The target is a bacterial MmcQ/YjbR family DNA-binding protein.

Target sequence: MATRKLSLATIRRTVSALPGVEEGTSYGTPAWRYKGKLLARLHQDGRSVVLKVGNETRDHLLQAGSDTFFITDHYVSYPMVLARVDRLSAVDLKKLLLRAIETTQR

Starting nanobody, numbered sequentially along its chain: QVQLVETGGGLVQPGGSLRLSCTASGFDSNSLFNTWYRQAPGKQRELVAVINTNDGSTNYTDSVRGRFTISRDNTKNMVYLQMNSLKPEDTAVYYCNVFLNNSWGQGTQVTVSS

The predicted pose of the binder on its target:
């Protein structure tokens, strides 16, 4: 079965399977937190999700050379990576959110 | 815990070919990326190739582009690296890995020498 591209509804369904994750806002867009710490937010460009996955994971994702993961100048000093929602499956998002949860517990 | 087993290495003359194989077990088979890295003596481990498991797209480090091909057999959870036109500078231990995994297998030695 083909995996559907991410949408806000799909992100919310994915998040609902992760106990303890709460939705709020950050910079005027939806954001998701675990125990008060940011995991992810929808980027204001409307095409990307920002994921707080930690520097090691970010570096590995960027090295993969895929069009899926990138950073902008704003994020150079943050442990975050951006992912194109039209290139990311719900399964991949769940894995990334689980990694972000691990990062908040460090 | 993921177990990674690399096979297919060996000694080959310059210009020759080898096909490496990778089995990943004990991990969720829905890995977004499968990767090959290599590490030459005295050097840092470097990325060689990546394949996106959702759409099959690939990327390669510049030094191997056009000579190496990464592929995946989804039915067997096998990942391959076809290495053609091998050069002495390709001599290294080759490692595979999967998305979000920080542990490594033993690797497989590739030696390109006349």
């Amino acid at each position: 079965m083909a995996t559907r591209k991410l949408s806000l509804a799909t992100i919310r369904r994915t998040v609902s399977a992760l106990p303890g994750v709460e939705e709020g806002t950050s910079y005027g867009t939806p954001a998701w937190r675990y125990k008060g710490k940011l995991l992810a937010r929808l980027h204001q460009d409307g095409r990307s999700v920002v994921l707080k996955v930690g520097n090691e994971t970010r570096d590995h994702l960027l090295q993969a050379g895929s069009d899926t993961f990138f950073i902008t100048d704003h994020y150079v000093s943050y442990p975050m990576v951006l992912a194109r929602v039209d290139r990311l499956s719900a399964v991949d998002l769940k894995k990334l959110l689980l990694r972000a949860i691990e990062t908040t517990q460090r | 815990q993921v177990q990674l087993v690399e096979t297919g290495g060996g000694l080959v003359q310059p210009g020759g070919s080898l096909r490496l194989s990778c089995t990943a077990s004990g991990f969720d088979s829905n890995s977004l990326f499968n990767t090959w890295y290599r590490q030459a003596p005295g050097k840092q481990r470097e990325l060689v190739a990546v394949i996106n498991t959702n759409d099959g797209s690939t990327n390669y480090t510049d030094s191997v582009r056009g000579r190496f091909t990464i592929s995946r057999d989804n039915t067997k959870n096998m990942v391959y690296l076809q290495m053609n036109s091998l050069k002495p500078e390709d001599t290294a231990v080759y490692y595979c890995n999967v998305f979000l995994n920080n542990s490594w297998g033993q690797g497989t030695q590739v030696t390109v020498s006349s």

All structures and binding effects here are computed estimates that would need confirming at the bench.

The first candidate makes two substitutions in the binder's CDR3, Phe99Tyr and Leu100Asn. Phe99 rests on the target's Leu61 and Leu96, while Leu100 lies against target Thr57, Lys95 and Arg99. The pair is predicted to be unfavorable for binding, so the starting design remains the incumbent. No reliable pose emerges. Both changes add polarity, which probably suits this leucine-lined patch poorly.

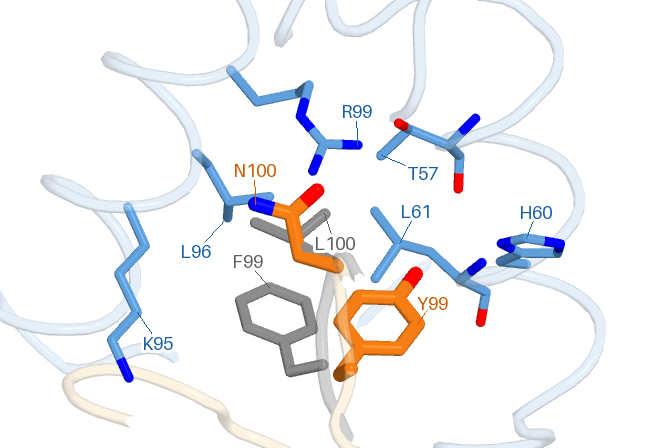
Phe99Tyr and Leu100Asn on the earlier pose near target Leu61, Leu96 and Arg99, with old side chains gray, new ones orange and target residues blue. The close-ups each come from a single predicted structure, whose polar contacts are dashed; some don't hold up in repeat predictions, and the text doesn't count them.

Next come Phe33Leu in CDR1 and Val50Ile in CDR2. Phe33 covers target Leu61, Ala64 and Phe69, and Val50 also meets Ala64. The variant is predicted to bind less tightly than the incumbent. Its placement is uncertain; losing the ring or crowding Ala64 could each be responsible.

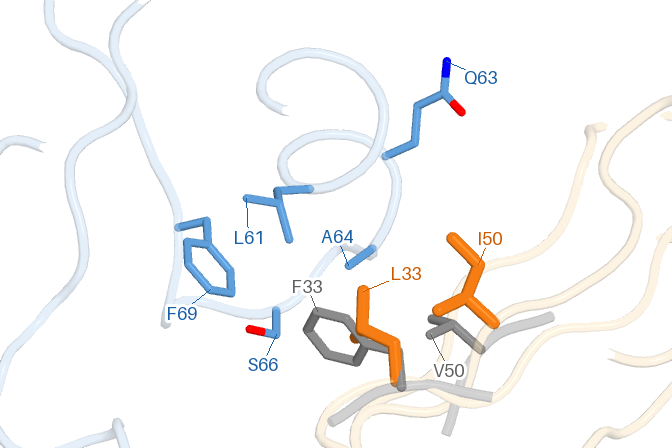
Phe33Leu and Val50Ile near target Leu61, Ala64 and Phe69.

Asn30Gly alters a CDR1 residue with a backbone hydrogen bond to target Lys95, and Phe99Val shrinks the side chain on target Leu61 and Leu96. With both, predicted binding improves greatly, making this the incumbent. The pose shifts: Val99 sits on target His60 and Leu61, and Gly30 only grazes Lys95. Binder Ser31 now makes a backbone bond to Lys95, and Leu32 reaches Lys95 and Leu96. The smaller residues may let CDR1 settle against that helix, though neither can be credited alone.

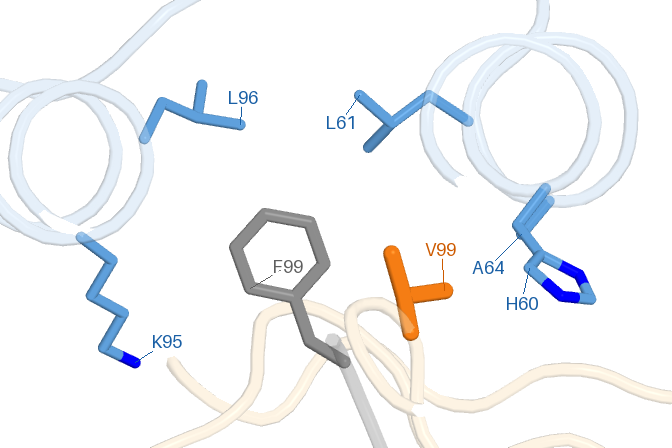
Phe99Val near target His60, Leu61 and Leu96.

Thr35Ser, Val99Met and Asn101Trp follow. Thr35 skims target Ala64, Val99 sits on His60 and Leu61, and Asn101 brushes His60. The computed verdict is an impaired binder. Met99 adds Ala64, but Ser35 has no lasting contact, Trp101 hardly reaches target Glu102, and binder Leu32 leaves Lys95. The extra CDR3 bulk may disturb the fit of CDR1.

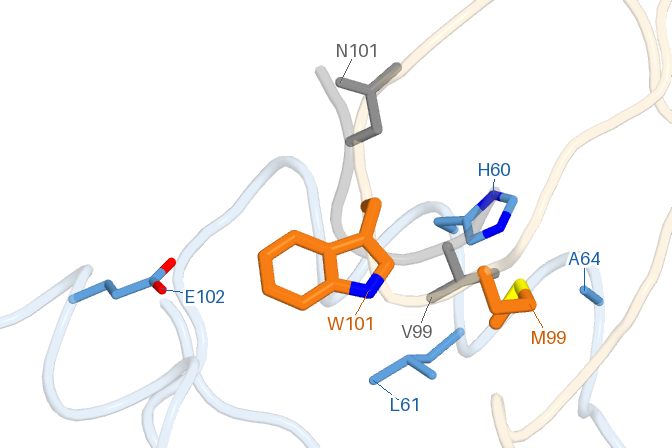
Val99Met and Asn101Trp near target His60, Leu61, Ala64 and Glu102.

Asn54Glu replaces CDR2's hydrogen-bond partner for target Asp92, and Asn102Lys changes a CDR3 residue lying against target Glu56. The predicted outcome is a large loss of binding. No dependable pose is found. Lysine might complement Glu56, but glutamate near Asp92 would set two negative charges together, a plausible cause.

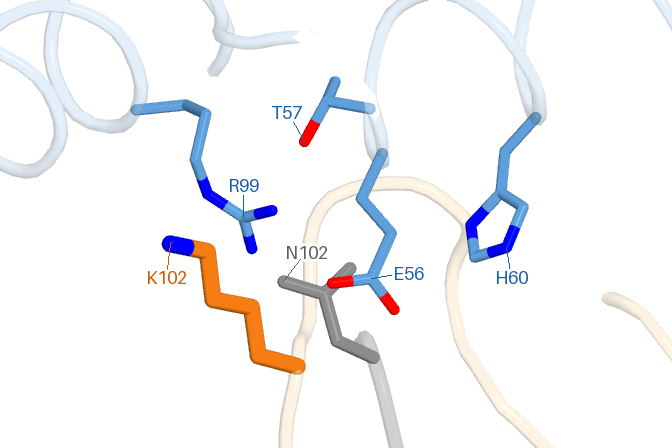
Asn102Lys near target Glu56 and Thr57.

Phe27Arg, Gly30Asp and Thr53Val act at the margins. In CDR1, Phe27 has no stable contact and Gly30 grazes target Lys95, as does Thr53 in CDR2. Against the incumbent, the predicted result is a gain, and all three are carried forward. Arg27 and Val53 make no lasting contact, and Asp30 only brushes Lys95. Attraction between aspartate and lysine may help, but the contacts do not explain the gain.

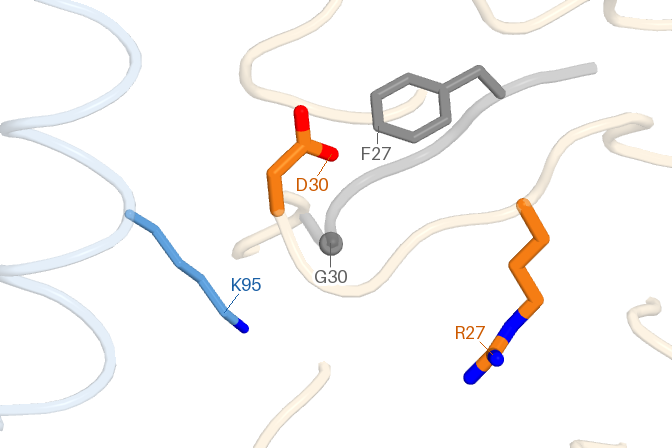
Gly30Asp and Phe27Arg, with target Lys95.

Leu32Tyr changes a CDR1 residue nestled among target Phe69, Asp92, Lys95 and Leu96, while Val99Leu lengthens the side chain on His60 and Leu61. Together they are predicted to be unfavorable for binding. The binder shifts, with Tyr32 on target Ser89 and backbone-bonded to Asp92, and Leu99 against Asp92. Binder Asp28 and Ser31 gain hydrogen bonds, but Phe33 trades Ala64 and Gly65 for Thr68, and Asn54 releases Asp92. The new contacts apparently fail to repay those lost.

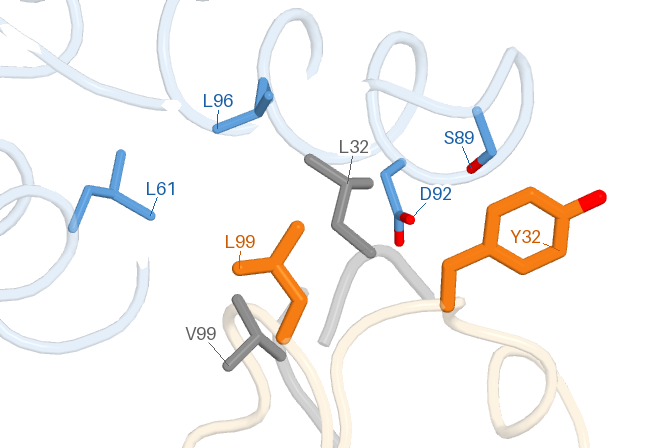
Leu32Tyr and Val99Leu near target Leu61, Ser89 and Asp92, with the old binder laid onto the new pose.

Another candidate combines Leu32Asp, Phe33Thr and Leu100Met. Leu32 occupies its site beside target Phe69 and Asp92, Phe33 covers Ala64, Gly65 and Phe69, and Leu100 meets Leu61 and Lys95. The modelled complex binds far less tightly than the incumbent. It has no trustworthy pose. Stripping two hydrophobic side chains from CDR1 while putting an acid near Asp92 is probably costly.

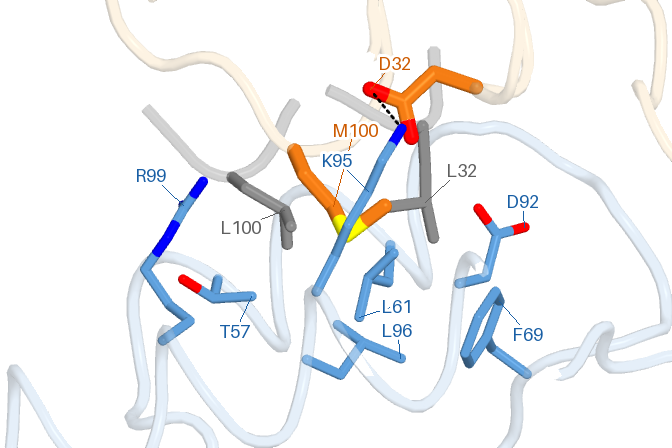
Leu100Met and Leu32Asp near target Leu61, Phe69, Asp92 and Lys95.

Ser29Asp, Asn54Asp and Asn102His touch all three loops. Ser29 has a backbone bond to target Lys95, Asn54 bonds to Asp92, and Asn102 contacts Glu56 and Thr57. With these, predicted binding weakens sharply. His102 preserves the old contacts, Asp29 merely skims Lys95, and Asp54 sits close to the like-charged Asp92. Asparagine can donate a hydrogen bond to a carboxylate, whereas aspartate repels it, which fits the earlier Asn54Glu result too.

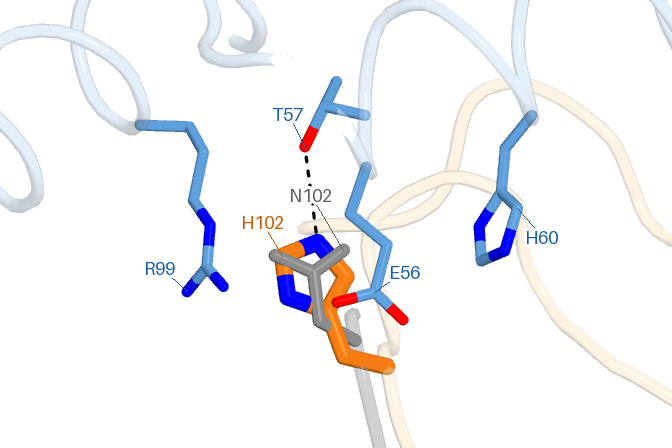
Asn102His near target Glu56 and Thr57.

Ser31Ala, Thr35Ser and Asn97Pro come next. Ser31 makes a backbone bond to target Lys95, while Thr35 and Asn97 lightly touch Ala64 and His60, respectively. The predicted verdict is a badly impaired binder. Ala31 loses the bond, Ser35 grazes His60, and Pro97 has no steady partner. Hydrogen bonds from binder Asn54 and Asn102 also vanish, suggesting wider distortion, perhaps from a rigid proline at the base of CDR3.

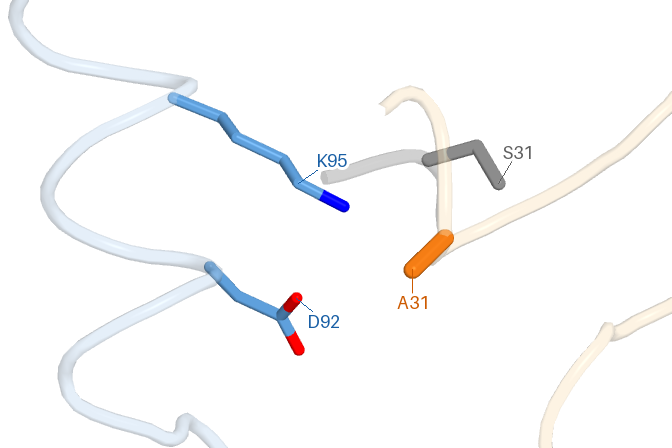
Ser31Ala near target Asp92 and Lys95, with the old binder laid onto the new pose.

Leu32Tyr and Val99Leu return, now with Asp55Val in CDR2. Leu32 again starts among target Phe69, Asp92, Lys95 and Leu96, Val99 on His60 and Leu61, and Asp55 scarcely reaches Met1. The computed outcome is a gain in binding, and this becomes the incumbent. The pose shifts, putting Tyr32 on target Ser89 and Leu99 on Leu61 and Asp92, while Val55 lies against Thr3 and Arg87. Because the same pair lost without it, Asp55Val makes the difference in this background. Valine probably supports the shifted pose by covering the nonpolar parts of those two side chains.

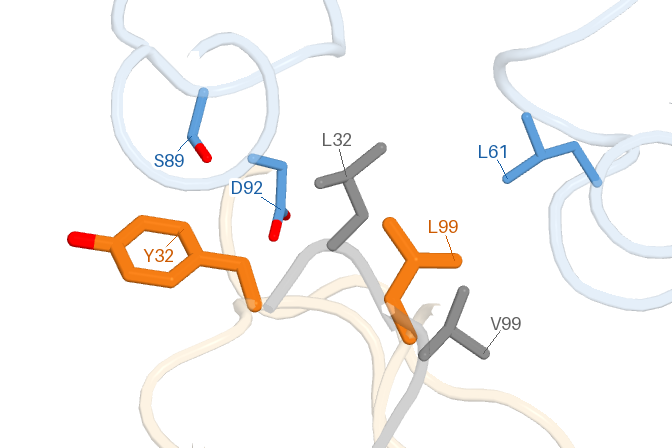
Leu32Tyr and Val99Leu near target Leu61, Ser89 and Asp92, with the old binder laid onto the new pose.

Phe33Leu and Leu100Met are tried together. Phe33 now spans target Gly65, Thr68, Phe69 and Asp92, while Leu100 lies along Lys95, Leu96 and Arg99. Relative to the incumbent, the prediction is a loss. Met100 keeps Leu96 and Arg99 and exchanges Lys95 for Thr57 and Leu61, but Leu33 offers only a backbone bond to Asp92. Leucine probably cannot cover the surface that the flat ring does.

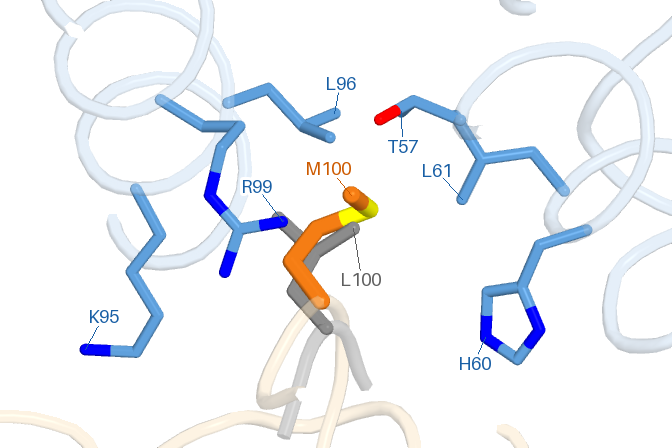
Leu100Met near target Thr57, Leu61, Leu96 and Arg99.

Phe33Ile and Leu100Ser alter those same contacts, joined by Ser57Gly, which removes a CDR2 hydroxyl bonded to target Asp67. The set is predicted to be strongly unfavorable for binding. No convincing pose results. Each loop gives up side-chain atoms at the interface, so the damage may be shared.

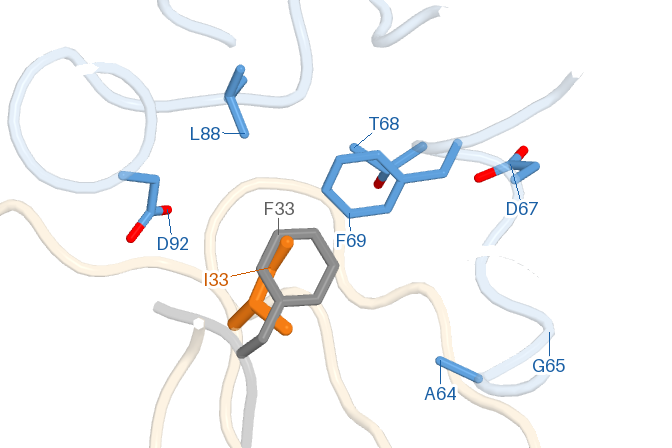
Phe33Ile near target Gly65, Thr68, Phe69 and Asp92.

Tyr32His, Thr35Ile and Leu99Trp follow. Tyr32 rests on target Ser89, Thr35 skims Ala64, and Leu99 meets Leu61 and Asp92. This variant is expected to bind much less tightly than the incumbent. His32 adds a hydrogen bond to Ser89, Ile35 remains marginal, and Trp99 extends to Phe69 and Leu96. However, binder Leu100 leaves Lys95 and Leu96, and Asp28 loses its backbone bond to Lys95. Tryptophan may win its contacts by displacing its neighbor.

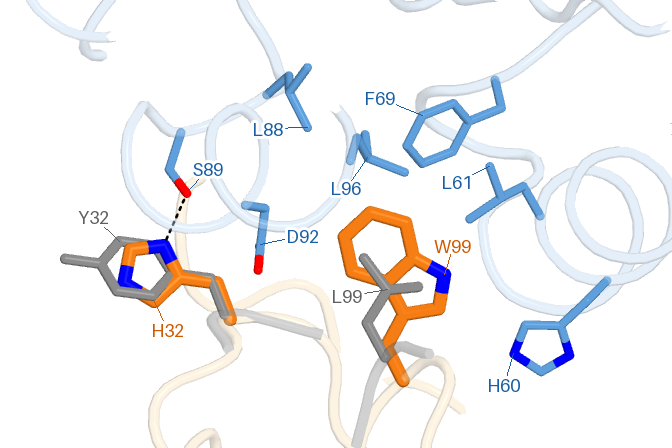
Leu99Trp and Tyr32His near target Leu61, Phe69, Ser89 and Leu96.

Thr35Val accompanies Leu99Ser and Leu100Val. Thr35 lightly touches target Ala64, and the two leucines cover Leu61, Asp92, Lys95, Leu96 and Arg99. With these substitutions, modelled binding weakens greatly. Val35 gains a firmer contact with Ala64, but Ser99 only brushes His60, and Val100 meets Asp92 and Leu96 without the backbone bond to target Arg99. The shorter residues probably leave the hydrophobic patch underfilled.

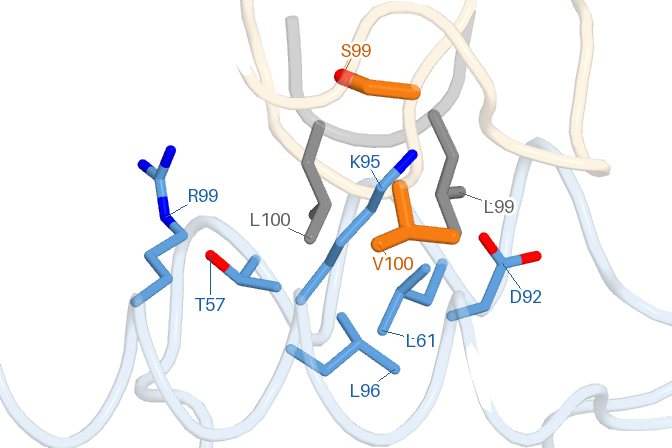
Leu100Val and Leu99Ser near target Leu61, Asp92, Leu96 and Arg99.

Tyr32Asn, Phe33Ile and Val55Thr change the residues lying on target Ser89, on the Gly65 to Phe69 loop, and on Thr3 and Arg87, respectively. The computed verdict is an impaired binder. Asn32 bonds to the backbone of target Arg87 and Thr55 bonds to Asp67, but Ile33 makes only glancing contacts, and binder Asp30 loses a salt bridge with Lys95. New hydrogen bonds seem not to compensate for looser packing and the lost ion pair.

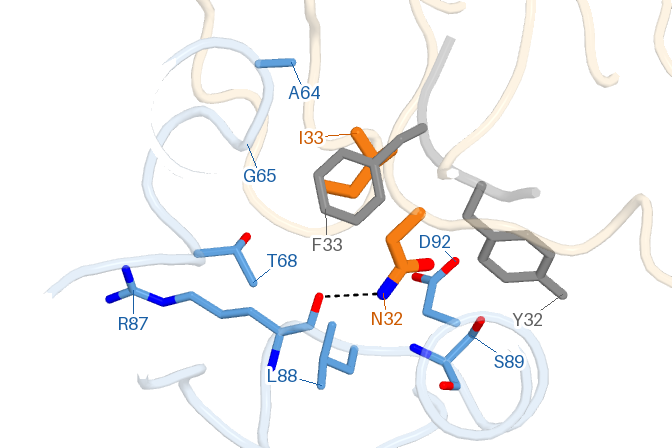
Phe33Ile and Tyr32Asn near target Gly65, Thr68, Arg87 and Asp92.

Asn54Thr and Ser57Arg both lie in CDR2. Asn54 now bonds to the backbone of target Arg87 and rests on Ser89, while Ser57 bonds to Asp67. The expected outcome is a loss of binding. Thr54 only skims its surroundings. Arg57 forms a salt bridge with Asp67 but also approaches the positive Arg87, so repulsion may offset the attraction. Binder Phe33 also slips off Gly65 and Asp92.

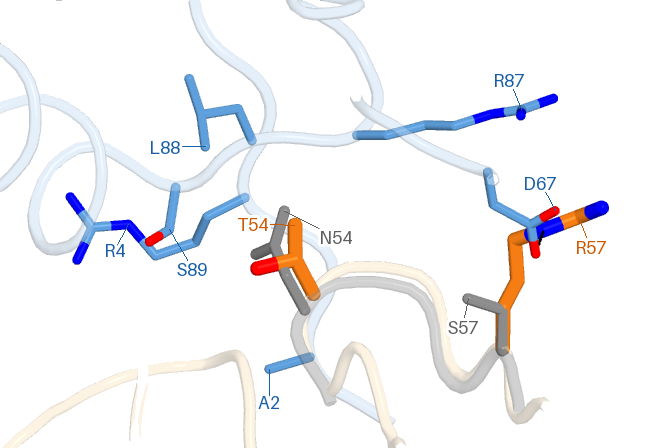
Asn54Thr and Ser57Arg near target Asp67, Arg87 and Ser89.

Tyr32Leu, Val53Thr and Val55Asp restore earlier residues. Tyr32 sits on target Ser89, Val53 has no stable contact, and Val55 lies against Thr3 and Arg87. Compared with the incumbent, the predicted result is a heavy loss. Leu32 still reaches Ser89 and Asp92, but neither Thr53 nor Asp55 holds the target. Binder Asn52 loses its bond to Arg87, and Asp30 its salt bridge. This again suggests that Val55 helps secure CDR2.

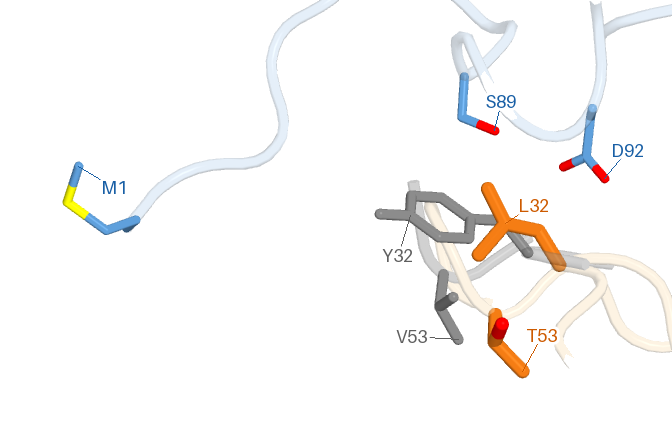
Tyr32Leu and Val53Thr near target Ser89 and Asp92.

Tyr32Leu and Val55Asp are also combined with Asn54Tyr. All three original residues sit along the target's Arg87 to Ser89 stretch, where Asn54 bonds to the backbone. The combination is predicted to be highly unfavorable for binding. No reliable pose is obtained. The two reversions already figured in a heavy loss, so the cost of tyrosine itself is unclear.

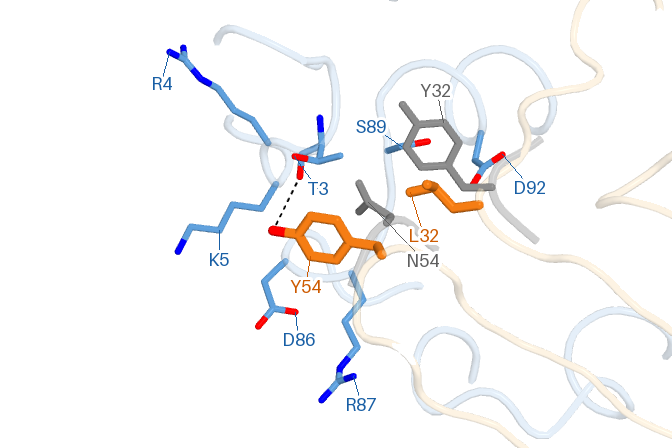
Asn54Tyr and Tyr32Leu near target Arg87, Ser89 and Asp92.

The best design is the incumbent established by Leu32Tyr, Asp55Val and Val99Leu. Relative to the start it carries Phe27Arg, Asn30Asp, Leu32Tyr, Thr53Val, Asp55Val and Phe99Leu. It is predicted to bind far better, with moderate confidence in the modelled interface.

Final sequence: QVQLVETGGGLVQPGGSLRLSCTASGRDSDSYFNTWYRQAPGKQRELVAVINVNVGSTNYTDSVRGRFTISRDNTKNMVYLQMNSLKPEDTAVYYCNVLLNNSWGQGTQVTVSS

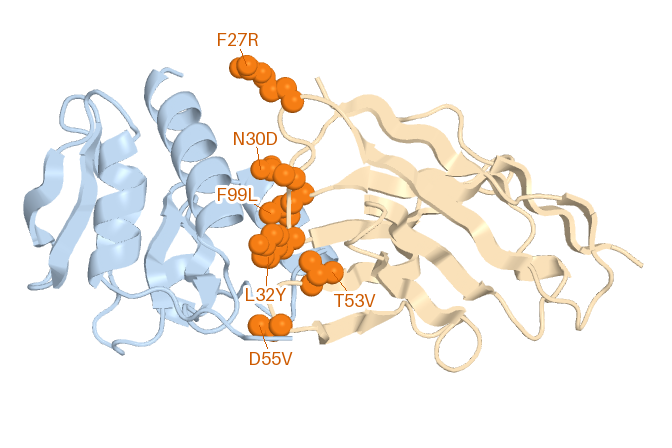
The final complex, with the target pale blue, the binder pale orange and side chains that differ from the start as orange spheres.

The predictions favor a binder that grips the target helix bearing Asp92 and Lys95, along with the neighboring loops. In CDR1, that means acids at 28 and 30 to pair with Lys95, Ser31 to hydrogen-bond with Asp92, and a phenylalanine ring at 33 over Gly65, Thr68 and Phe69. Tyr32 on Ser89 is favored in company with Val55, a small hydrophobe against Thr3 and Arg87. Elsewhere in CDR2, compact neutral polar residues suit the target's loops: Asn52 and Asn54 bond to the Arg87 backbone, Ser57 to Asp67 and Asn59 to Ser66. In CDR3, medium aliphatic side chains at 99 and 100 cover target Leu61, Leu96 and the adjoining helix surface.

The predictions disfavor acids facing Asp92, loss of the ring at 33, polar residues at 99 or 100, and tryptophan at 99. Since these changes were always tested alongside others, they are tendencies rather than isolated effects.